# Reading an antibody interface on a NIPSNAP domain protein

The starting design is an antibody Fv that sits on a mostly helical face of its target, a NIPSNAP domain-containing protein from Chloroflexota.

Starting design: VH: EVQLQQSGPELVQPGASVKISCKTSGYTFTKQAMHWVKQSHGKSLEWIGGILTRSDKTSYKQSFKDKATLTVDKSSSTAYMELNSLTSEDSAVYYCATIGLRYWGQGTLVTVSA VL: DILLTQSPAILSVSPGERVSFSCRASQSVLDELHWFQQRINGSPRLLIEYISNLASGIPSRFSGSGSGTDFTLTINSVESEDIADYYCQQSYGDGRTFGSGTKLEIK

Target: MDQMRSYTINKGMMDSWIKLFESGIKPAHEAVGMPVVATWVNADHNQFIWVRRFPDGADVPAKESEFRESEGFKSLGTQPGDHIAKMDVQNLEQGKLAA

The two are predicted to dock like this:
């Protein structure tokens, strides 16, 4: 199962956000087996859109809790929240396209 | 099925200590934090603290830093909370909760007699 | 500490009525706002996580909404089994904070 997350980033903070994401948020996800699959920044440079992957058969709420209470993520303190004005989250299932 | 089984009720004297256990099953204990919550009779819920079960790192609400000590035994998948220097204000039901606060124990009544 | 203020302290309604519970945070908690039900003599039960996501096994008559600092739990048509205390809870900061609760009574 993949989860798409769309963040509106506070004005002037996108570059700082990307640095925090690469140095902290992405490695923290990898440490608990929730790799970051893809990232995008919109044309207006005020939204950061990304997808993370849950292991096959995972209990998604439990895995989210494991991540949020991991040492890697908790060590970031309030830094992630300080950059984010708004969050939109969607859980995604693999599209089954005809061959 | 996730289950949290707490130790039974405690009747204790002022100034004593008590240690409450929370035995878990049905999930990977070391991948989740354990949280503890106090509820005095007829009052709201109050978060006491949490412990990262893999590293033993603790976080406490400031008012409980000198009152509560959180520990875990990884080999038995059991979490503990010790309350020291008990007063009548510590009389309450105490809960353990895990996987965030999704699963809760049945509660442990602590009564501090005068 | 992030303070959560719930209002009113008591809601008294008839079966089948729509009821709403208010929770206001002293600062933004982003989407880290959750709702719990506690029946008499029971442990707390998660109803809604992250503002609007129903927990597993929770009836669809429960819904949540809000953003930032103002949050609402709604029961579309109250049933007798809904008699309970309801708490909001935030997980944004270093600790977790519960609101003071709202008691739901049936007239």
């Amino acid at each position: 199962m993949d989860q798409m997350r769309s963040y509106t980033i506070n004005k002037g903070m996108m570059d700082s956000w990307i640095k925090l994401f690469e140095s902290g948020i992405k490695p923290a996800h990898e440490a608990v087996g929730m790799p970051v699959v893809a990232t995008w920044v919109n044309a207006d440079h005020n939204q950061f859109i990304w997808v993370r992957r849950f292991p096959d058969g995972a209990d998604v709420p439990a895995k989210e809790s494991e991540f949020r209470e991991s040492e890697g993520f908790k060590s970031l303190g309030t830094q992630p929240g300080d950059h984010i004005a708004k969050m939109d989250v969607q859980n995604l299932e693999q599209g089954k396209l005809a061959a | 099925e996730v289950q949290l089984q707490q130790s039974g009720p405690e009747l204790v004297q002022p100034g004593a200590s008590v240690k409450i256990s929370c035995k878990t099953s049905g999930y990977t204990f070391t991948k989740q934090a354990m949280h503890w919550v106090k509820q005095s009779h007829g009052k709201s819920l109050e978060w006491i603290g949490g412990i990262l079960t893999r590293s033993d790192k603790t976080s406490y609400k400031q008012s409980f830093k000198d009152k509560a000590t959180l520990t875990v035994d990884k080999s038995s998948s059991t979490a503990y909370m010790e309350l020291n220097s008990l007063t009548s204000e510590d009389s309450a039901v105490y809960y353990c909760a895990t996987i965030g606060l999704r699963y809760w124990g049945q509660g442990t009544l602590v009564t501090v007699s005068a | 500490d992030i303070l959560l203020t719930q209002s009113p302290a008591i809601l008294s309604v008839s079966p089948g009525e729509r009821v709403s519970f208010s929770c206001r945070a002293s600062q933004s908690v982003l989407d880290e706002l959750h709702w719990f039900q506690q029946r008499i003599n029971g442990s707390p039960r998660l109803l809604i996580e992250y503002i609007s996501n129903l927990a597993s096994g929770i009836p669809s008559r429960f819904s949540g909404s809000g953003s930032g600092t103002d949050f609402t739990l709604t029961i579309n048509s109250v049933e007798s089994e809904d008699i309970a205390d309801y708490y909001c809870q935030q997980s944004y900061g270093d600790g977790r904070t519960f609101g003071s609760g709202t008691k739901l009574e049936i007239k």

All structures and outcomes here are computed predictions, not experimental measurements. Numbering runs sequentially along each chain. Binder residues are marked VH or VL, and unmarked residues belong to the target.

VH Gln32 and VH Gly100 hydrogen-bond to Ser65. Glu69 takes a hydrogen bond from VH His35 and a salt bridge from VL Arg96, with VH Ala33 alongside. Arg68 pairs with VL Glu32, while VL Tyr92 rests against Gly81.

## Candidate 1

Q: How is VH p.Gln32Leu with VH p.Leu52Phe predicted to fare against the starting design?

A: It fares worse. VH Leu32 touches Glu69 but cannot make glutamine's hydrogen bonds to Ser65 and the Ala62 backbone. VH Phe52 trades Glu69 for Ser70, and VH His35 also lets go of Glu69. The lost hydrogen bonds probably outweigh new salt bridges elsewhere.

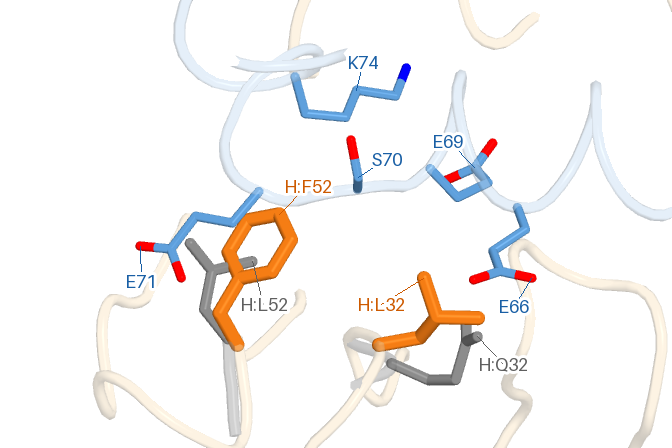
VH p.Gln32Leu and VH p.Leu52Phe near Glu66, Glu69 and Lys74, with old side chains in gray overlaid on the new pose, new ones in orange and target residues in blue. Dashes in these pictures mark polar contacts in a single prediction; the text goes by what most predictions agree on, which may be fewer bonds.

## Candidate 2

Q: Is any binding penalty predicted from VH p.Ile99Phe?

A: None, and no bonus either. The ring leans on Ala62 as isoleucine did, so the extra bulk seems tolerated but unrewarded. The starting design stays.

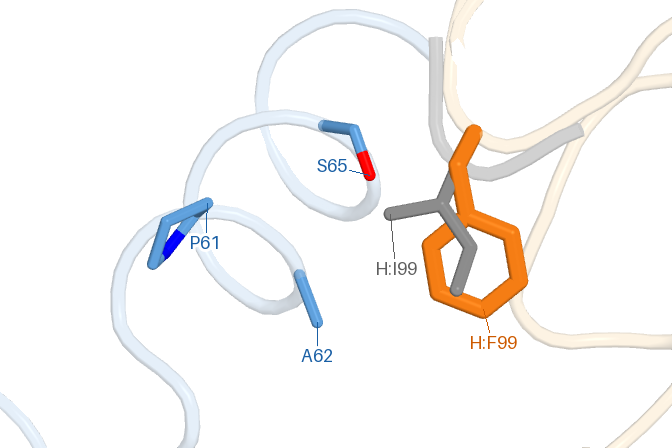
VH p.Ile99Phe beside Pro61, Ala62 and Ser65.

## Candidate 3

Q: Would adopting VH p.Thr53Ala and VL p.Tyr50Arg improve predicted binding?

A: Yes, and both are carried forward. VL Tyr50 hydrogen-bonded to Arg68, whereas VL Arg50 forms a salt bridge with Glu64, despite lying near Arg68's like charge. That bridge may explain the gain. VH position 53 has no steady contact before or after, but its contribution is not tested separately.

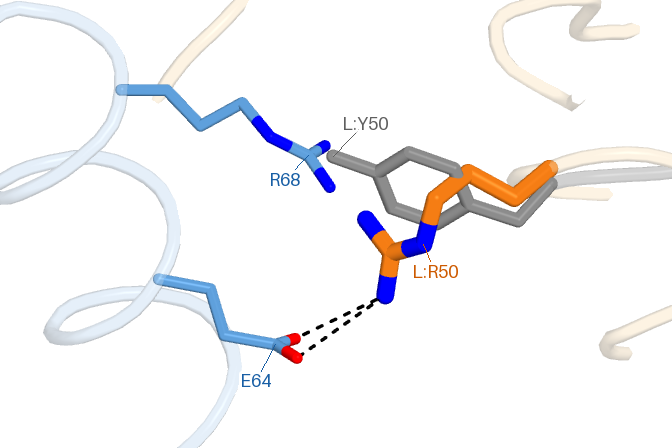
VL p.Tyr50Arg with Glu64 and Arg68.

## Candidate 4

Q: How is VL p.Asp94Asn expected to compare with the best design so far?

A: It fares better and is kept. The aspartate had no steady contact, while the asparagine lies against Lys74 and hydrogen-bonds to its backbone. An amide can donate a hydrogen bond where a carboxylate cannot, which plausibly matters here. VL Tyr92 also gains hydrogen bonds to the Gly81 and Asp82 backbone.

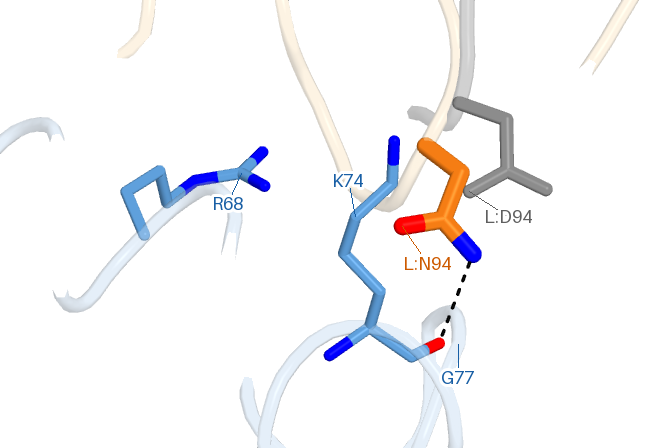
VL p.Asp94Asn near Arg68, Lys74 and Gly77.

## Candidate 5

Q: Do VH p.Met34Val, VH p.Leu52Val, VL p.Leu30Ile and VL p.Arg50Lys bring a predicted binding penalty?

A: No, they bring a bonus, and all four are kept. The contacts do not explain it. VH position 34 stays out of contact, and VH Val52 only grazes the target. VL Ile30 keeps Met87 but leaves Gly81 and Ile84, while VL Lys50 gives up the Glu64 bridge and sits near the positive Arg5 and Arg68.

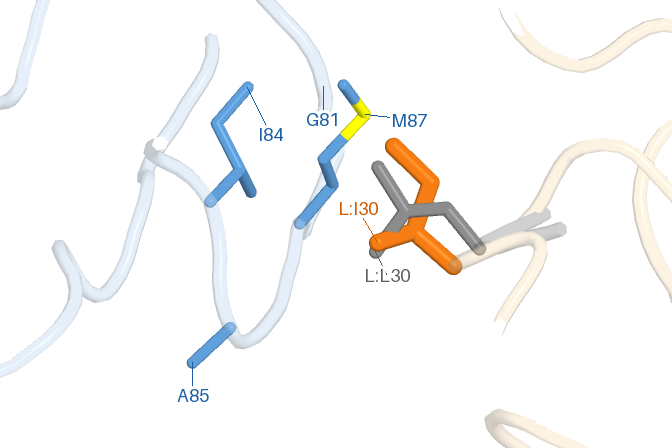
VL p.Leu30Ile near Gly81, Ile84 and Met87.

## Candidate 6

Q: Would VH p.His35Phe, VH p.Lys57Arg, VH p.Ser59Thr and VH p.Ile99Thr be a predicted improvement?

A: No, a large setback, with no reliable placement on the target. In the best design so far, VH Lys57 bridges to Glu71, VH Ser59 brushes Lys74 and VH Ile99 touches Ala62 and Ser65. The likeliest culprit is VH Phe35, which cannot replace histidine's hydrogen bond to Glu69, though it is not tested alone.

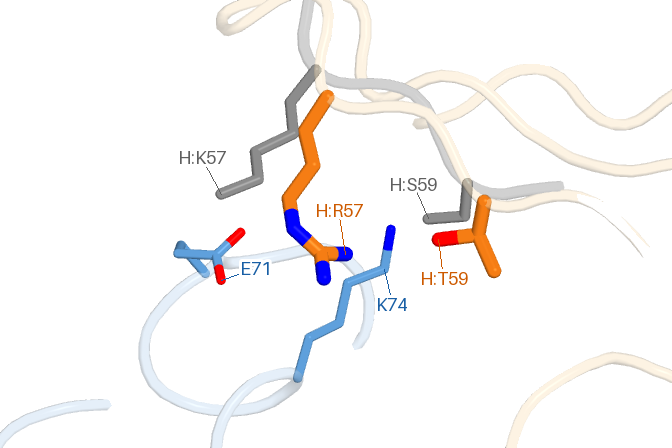
VH p.Lys57Arg and VH p.Ser59Thr overlaid on the earlier pose, near Glu71 and Lys74.

## Candidate 7

Q: How does VH p.Ser59Gln with VL p.Asp31Lys fare in the prediction?

A: Far worse, and its binding position is uncertain. VH Ser59 only skimmed Lys74, and VL Asp31 lay against Met87. Reversing the latter's charge may be unwelcome near Arg5 and Arg68, but the longer glutamine could also be responsible.

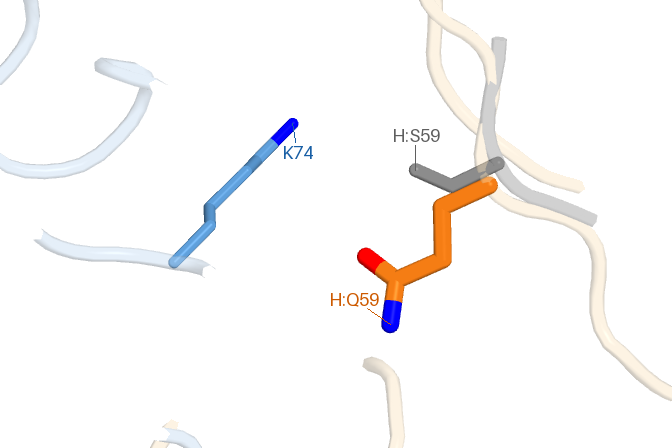
VH p.Ser59Gln overlaid on the earlier pose, beside Lys74.

## Candidate 8

Q: Any predicted binding penalty from VL p.Ser91Asn and VL p.Tyr92Leu?

A: Yes, a penalty. VL Asn91 preserves the backbone hydrogen bond to Arg68. VL Tyr92, however, covered Thr78 and Gly81 and hydrogen-bonded to Gly81 and Asp82. Leucine, shorter and without a hydroxyl, holds none of these, which probably contributes.

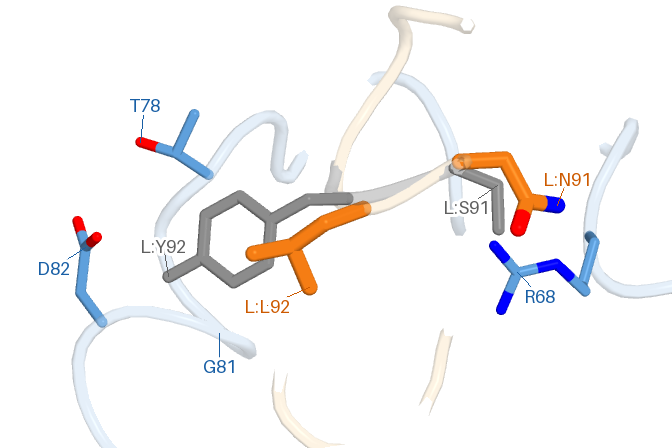
VL p.Ser91Asn and VL p.Tyr92Leu with Arg68, Thr78, Gly81 and Asp82.

## Candidate 9

Q: Would switching to VH p.Lys31Ser, VH p.Ile99Leu, VL p.Asp31Glu and VL p.Asn94Lys improve modelled binding?

A: No, it is a major setback. VH Ser31 hardly reaches Glu66, VH Leu99 loses Ser65, and VL Lys94 drops the hold on Lys74, whose charge it shares. VH Gln32 and VH Gly100 also lose their hydrogen bonds to Ser65. A new bridge from VL Glu31 to Arg5 apparently cannot compensate.

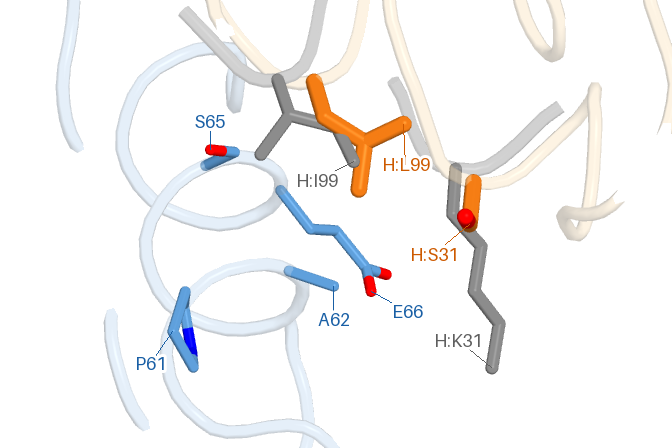
VH p.Lys31Ser and VH p.Ile99Leu near Ala62, Ser65 and Glu66.

## Candidate 10

Q: How are VH p.Ala33Thr, VH p.Lys57Leu, VL p.Glu32Gln and VL p.Tyr92Phe together predicted to fare?

A: Far worse, with no dependable docked structure. The mutations remove the charges that paired with Glu71 and Arg68, delete the tyrosine hydroxyl near Asp82, and add bulk beside Glu69. Any of these could contribute.

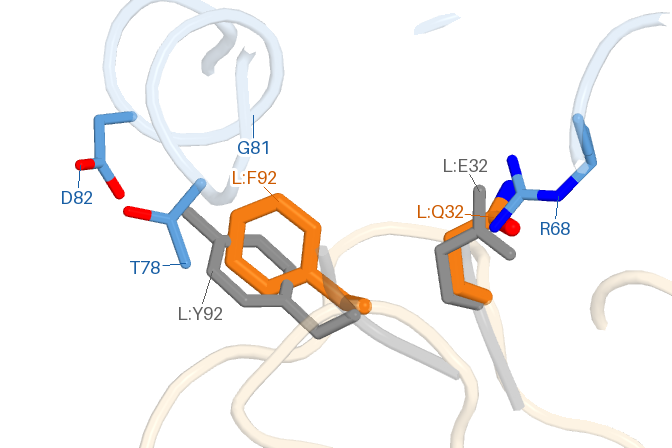
VL p.Glu32Gln and VL p.Tyr92Phe overlaid on the earlier pose, near Arg68, Gly81 and Asp82.

## Candidate 11

Q: Is a binding penalty expected from VL p.Ser91Asn with VL p.Asn94Leu?

A: Yes, there is one. VL Asn91 again keeps the backbone bond to Arg68, but nonpolar VL Leu94 loses both the hydrogen bond and the contact with Lys74. That loss is a plausible cause, although VL Asn91, shared with candidate 8, may carry its own cost.

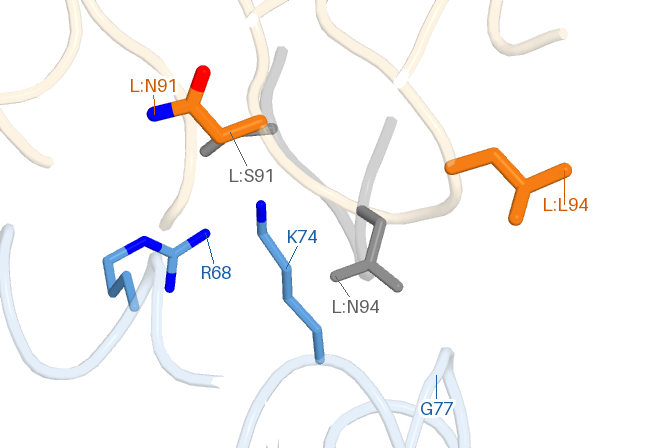
VL p.Ser91Asn and VL p.Asn94Leu near Arg68, Lys74 and Gly77.

## Candidate 12

Q: Would VH p.Ala33Lys, VH p.His35Tyr, VL p.Asp31Ser and VL p.Tyr92Lys improve on the best design so far in the prediction?

A: No, they are a severe setback, and the complex cannot be modelled with confidence. Both VH mutations enlarge residues that met Glu69, so crowding may outweigh lysine's complementary charge. The VL mutations replace the aspartate against Met87 and the ring over Thr78 and Gly81.

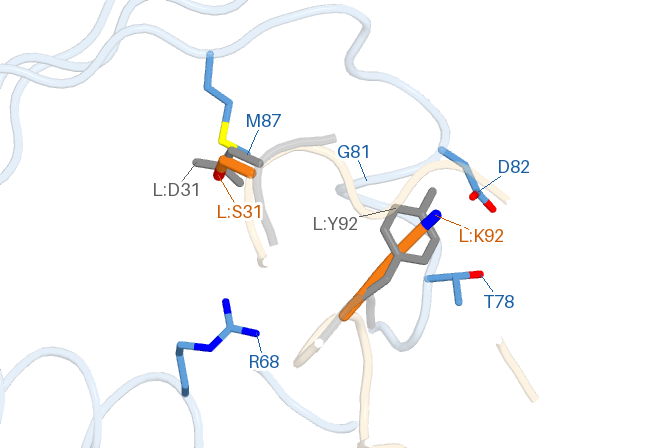
VL p.Asp31Ser and VL p.Tyr92Lys overlaid on the earlier pose, near Thr78, Gly81, Asp82 and Met87.

## Candidate 13

Q: What is the predicted result of VL p.Ser91Gly, VL p.Tyr92Val, VL p.Asn94Tyr and VL p.Arg96Tyr?

A: The candidate fares worse. VL Gly91 loses the hydrogen bond to Arg68, VL Val92 retains only Thr78, and VL Tyr96 replaces the Glu69 salt bridge with a hydrogen bond. VL Tyr94 bonds to Glu71 instead of the Lys74 backbone and touches Lys74 and Ser75, seemingly too little to offset the losses.

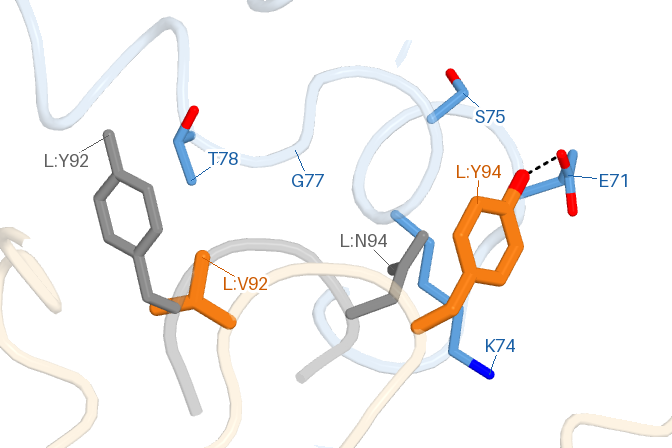
VL p.Tyr92Val and VL p.Asn94Tyr near Glu71, Lys74, Ser75 and Thr78, with the old binder overlaid on the new pose.

## Candidate 14

Q: Any predicted binding penalty from VH p.Ala33Ile?

A: Yes, a large one, and no trustworthy pose emerges. Alanine's methyl group sat directly against Glu69, and a branched side chain probably does not fit there. This agrees with candidates 10 and 12, which also enlarge this residue.

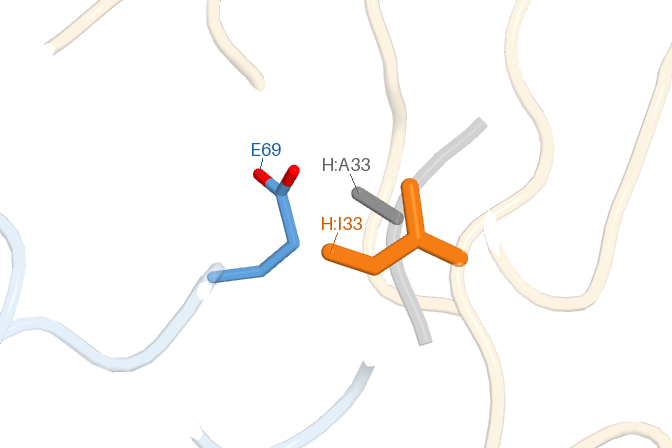
VH p.Ala33Ile overlaid on the earlier pose, beside Glu69.

## Candidate 15

Q: Would adopting VL p.Gly93Val improve expected binding?

A: No, it is a setback. Valine presses against Gly77 and Thr78, which glycine only brushed, but its neighbors lose hydrogen bonds: VL Ser91 to Arg68, and VL Tyr92 to the Asp82 backbone. The added side chain may push the loop out of position.

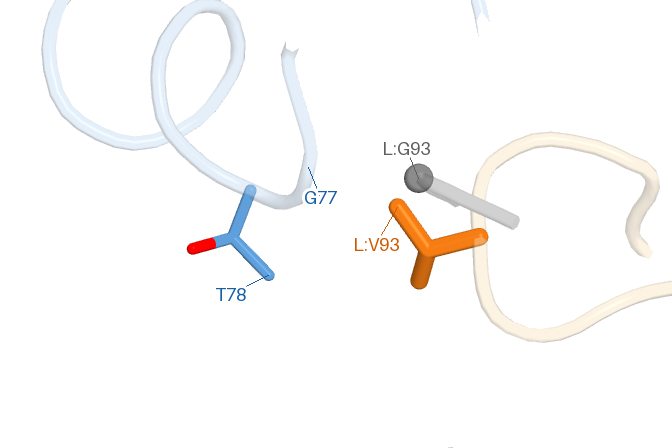
VL p.Gly93Val beside Gly77 and Thr78.

## Candidate 16

Q: How is VH p.Lys57Asn predicted to compare with the best design so far?

A: It fares about equally and is not adopted. The shorter, neutral asparagine loses the salt bridge and scarcely reaches Glu71, suggesting that this bridge contributes little.

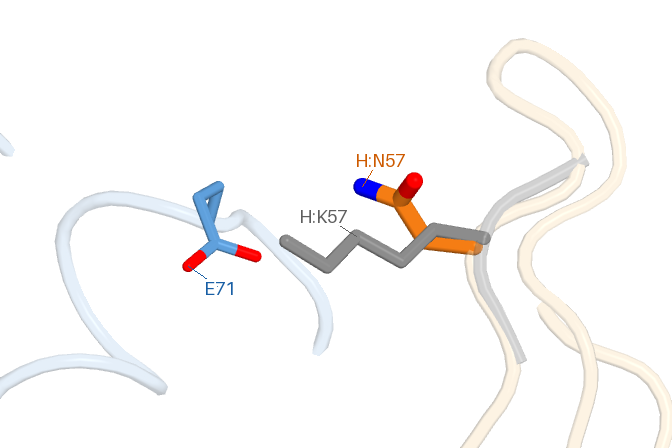
VH p.Lys57Asn beside Glu71.

## Candidate 17

Q: Do VH p.Ile99Met and VL p.Asn94Phe carry a predicted binding penalty?

A: Yes, a heavy one. VH Met99 keeps Ala62 but loses Ser65, and VL Phe94 has no steady contact where asparagine held Lys74. Both losses also occur in candidate 9, though neither candidate separates their effects.

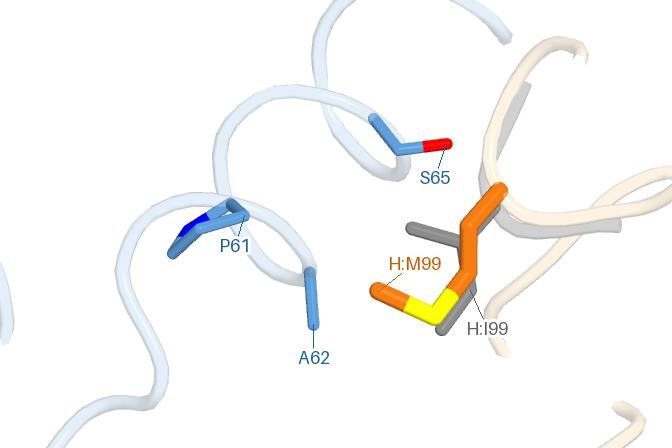
VH p.Ile99Met near Pro61, Ala62 and Ser65.

## The final design and what the target favors

Candidate 5 is the best overall. It is predicted to bind far better than the starting design, with a confidently modelled interface. It carries VH p.Met34Val, VH p.Leu52Val, VH p.Thr53Ala, VL p.Leu30Ile, VL p.Tyr50Lys and VL p.Asp94Asn.

Final design: VH: EVQLQQSGPELVQPGASVKISCKTSGYTFTKQAVHWVKQSHGKSLEWIGGIVARSDKTSYKQSFKDKATLTVDKSSSTAYMELNSLTSEDSAVYYCATIGLRYWGQGTLVTVSA VL: DILLTQSPAILSVSPGERVSFSCRASQSVIDELHWFQQRINGSPRLLIEKISNLASGIPSRFSGSGSGTDFTLTINSVESEDIADYYCQQSYGNGRTFGSGTKLEIK

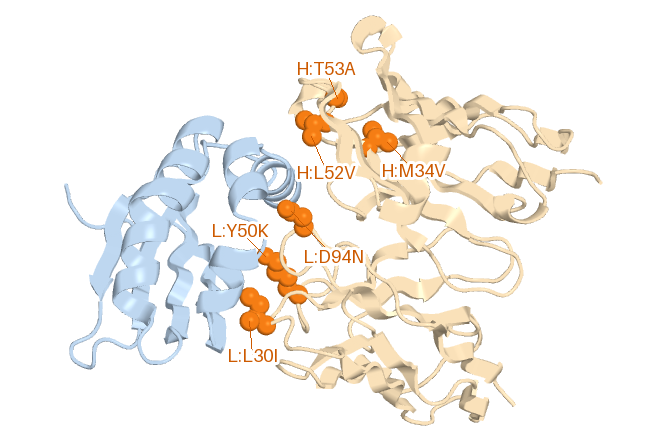
The whole final complex, with the target in pale blue, the binder in pale orange and side chains that differ from the start as orange spheres.

The predictions favor a close polar fit along the helical face. Glu69 suits a small VH Ala33 beside hydrogen-bonding VH His35 and positive VL Arg96. Ser65 suits the amide of VH Gln32, with hydrophobic VH Ile99 next to Ala62, and Arg68 suits acidic VL Glu32. Farther along, the predictions favor VL Tyr92's ring and hydroxyl at Thr78, Gly81 and Asp82, and VL Asn94's amide at the Lys74 backbone.

The evidence from single mutations is clearest: keep VH Ala33 and VL Gly93 small, and prefer asparagine to aspartate at VL position 94. The other preferences rest largely on modelled contacts and combined mutations. The salt bridge to Glu71 appears dispensable. Above all, the predictions favor avoiding extra bulk beside Glu69 and avoiding trades of established hydrogen bonds for nonpolar contact.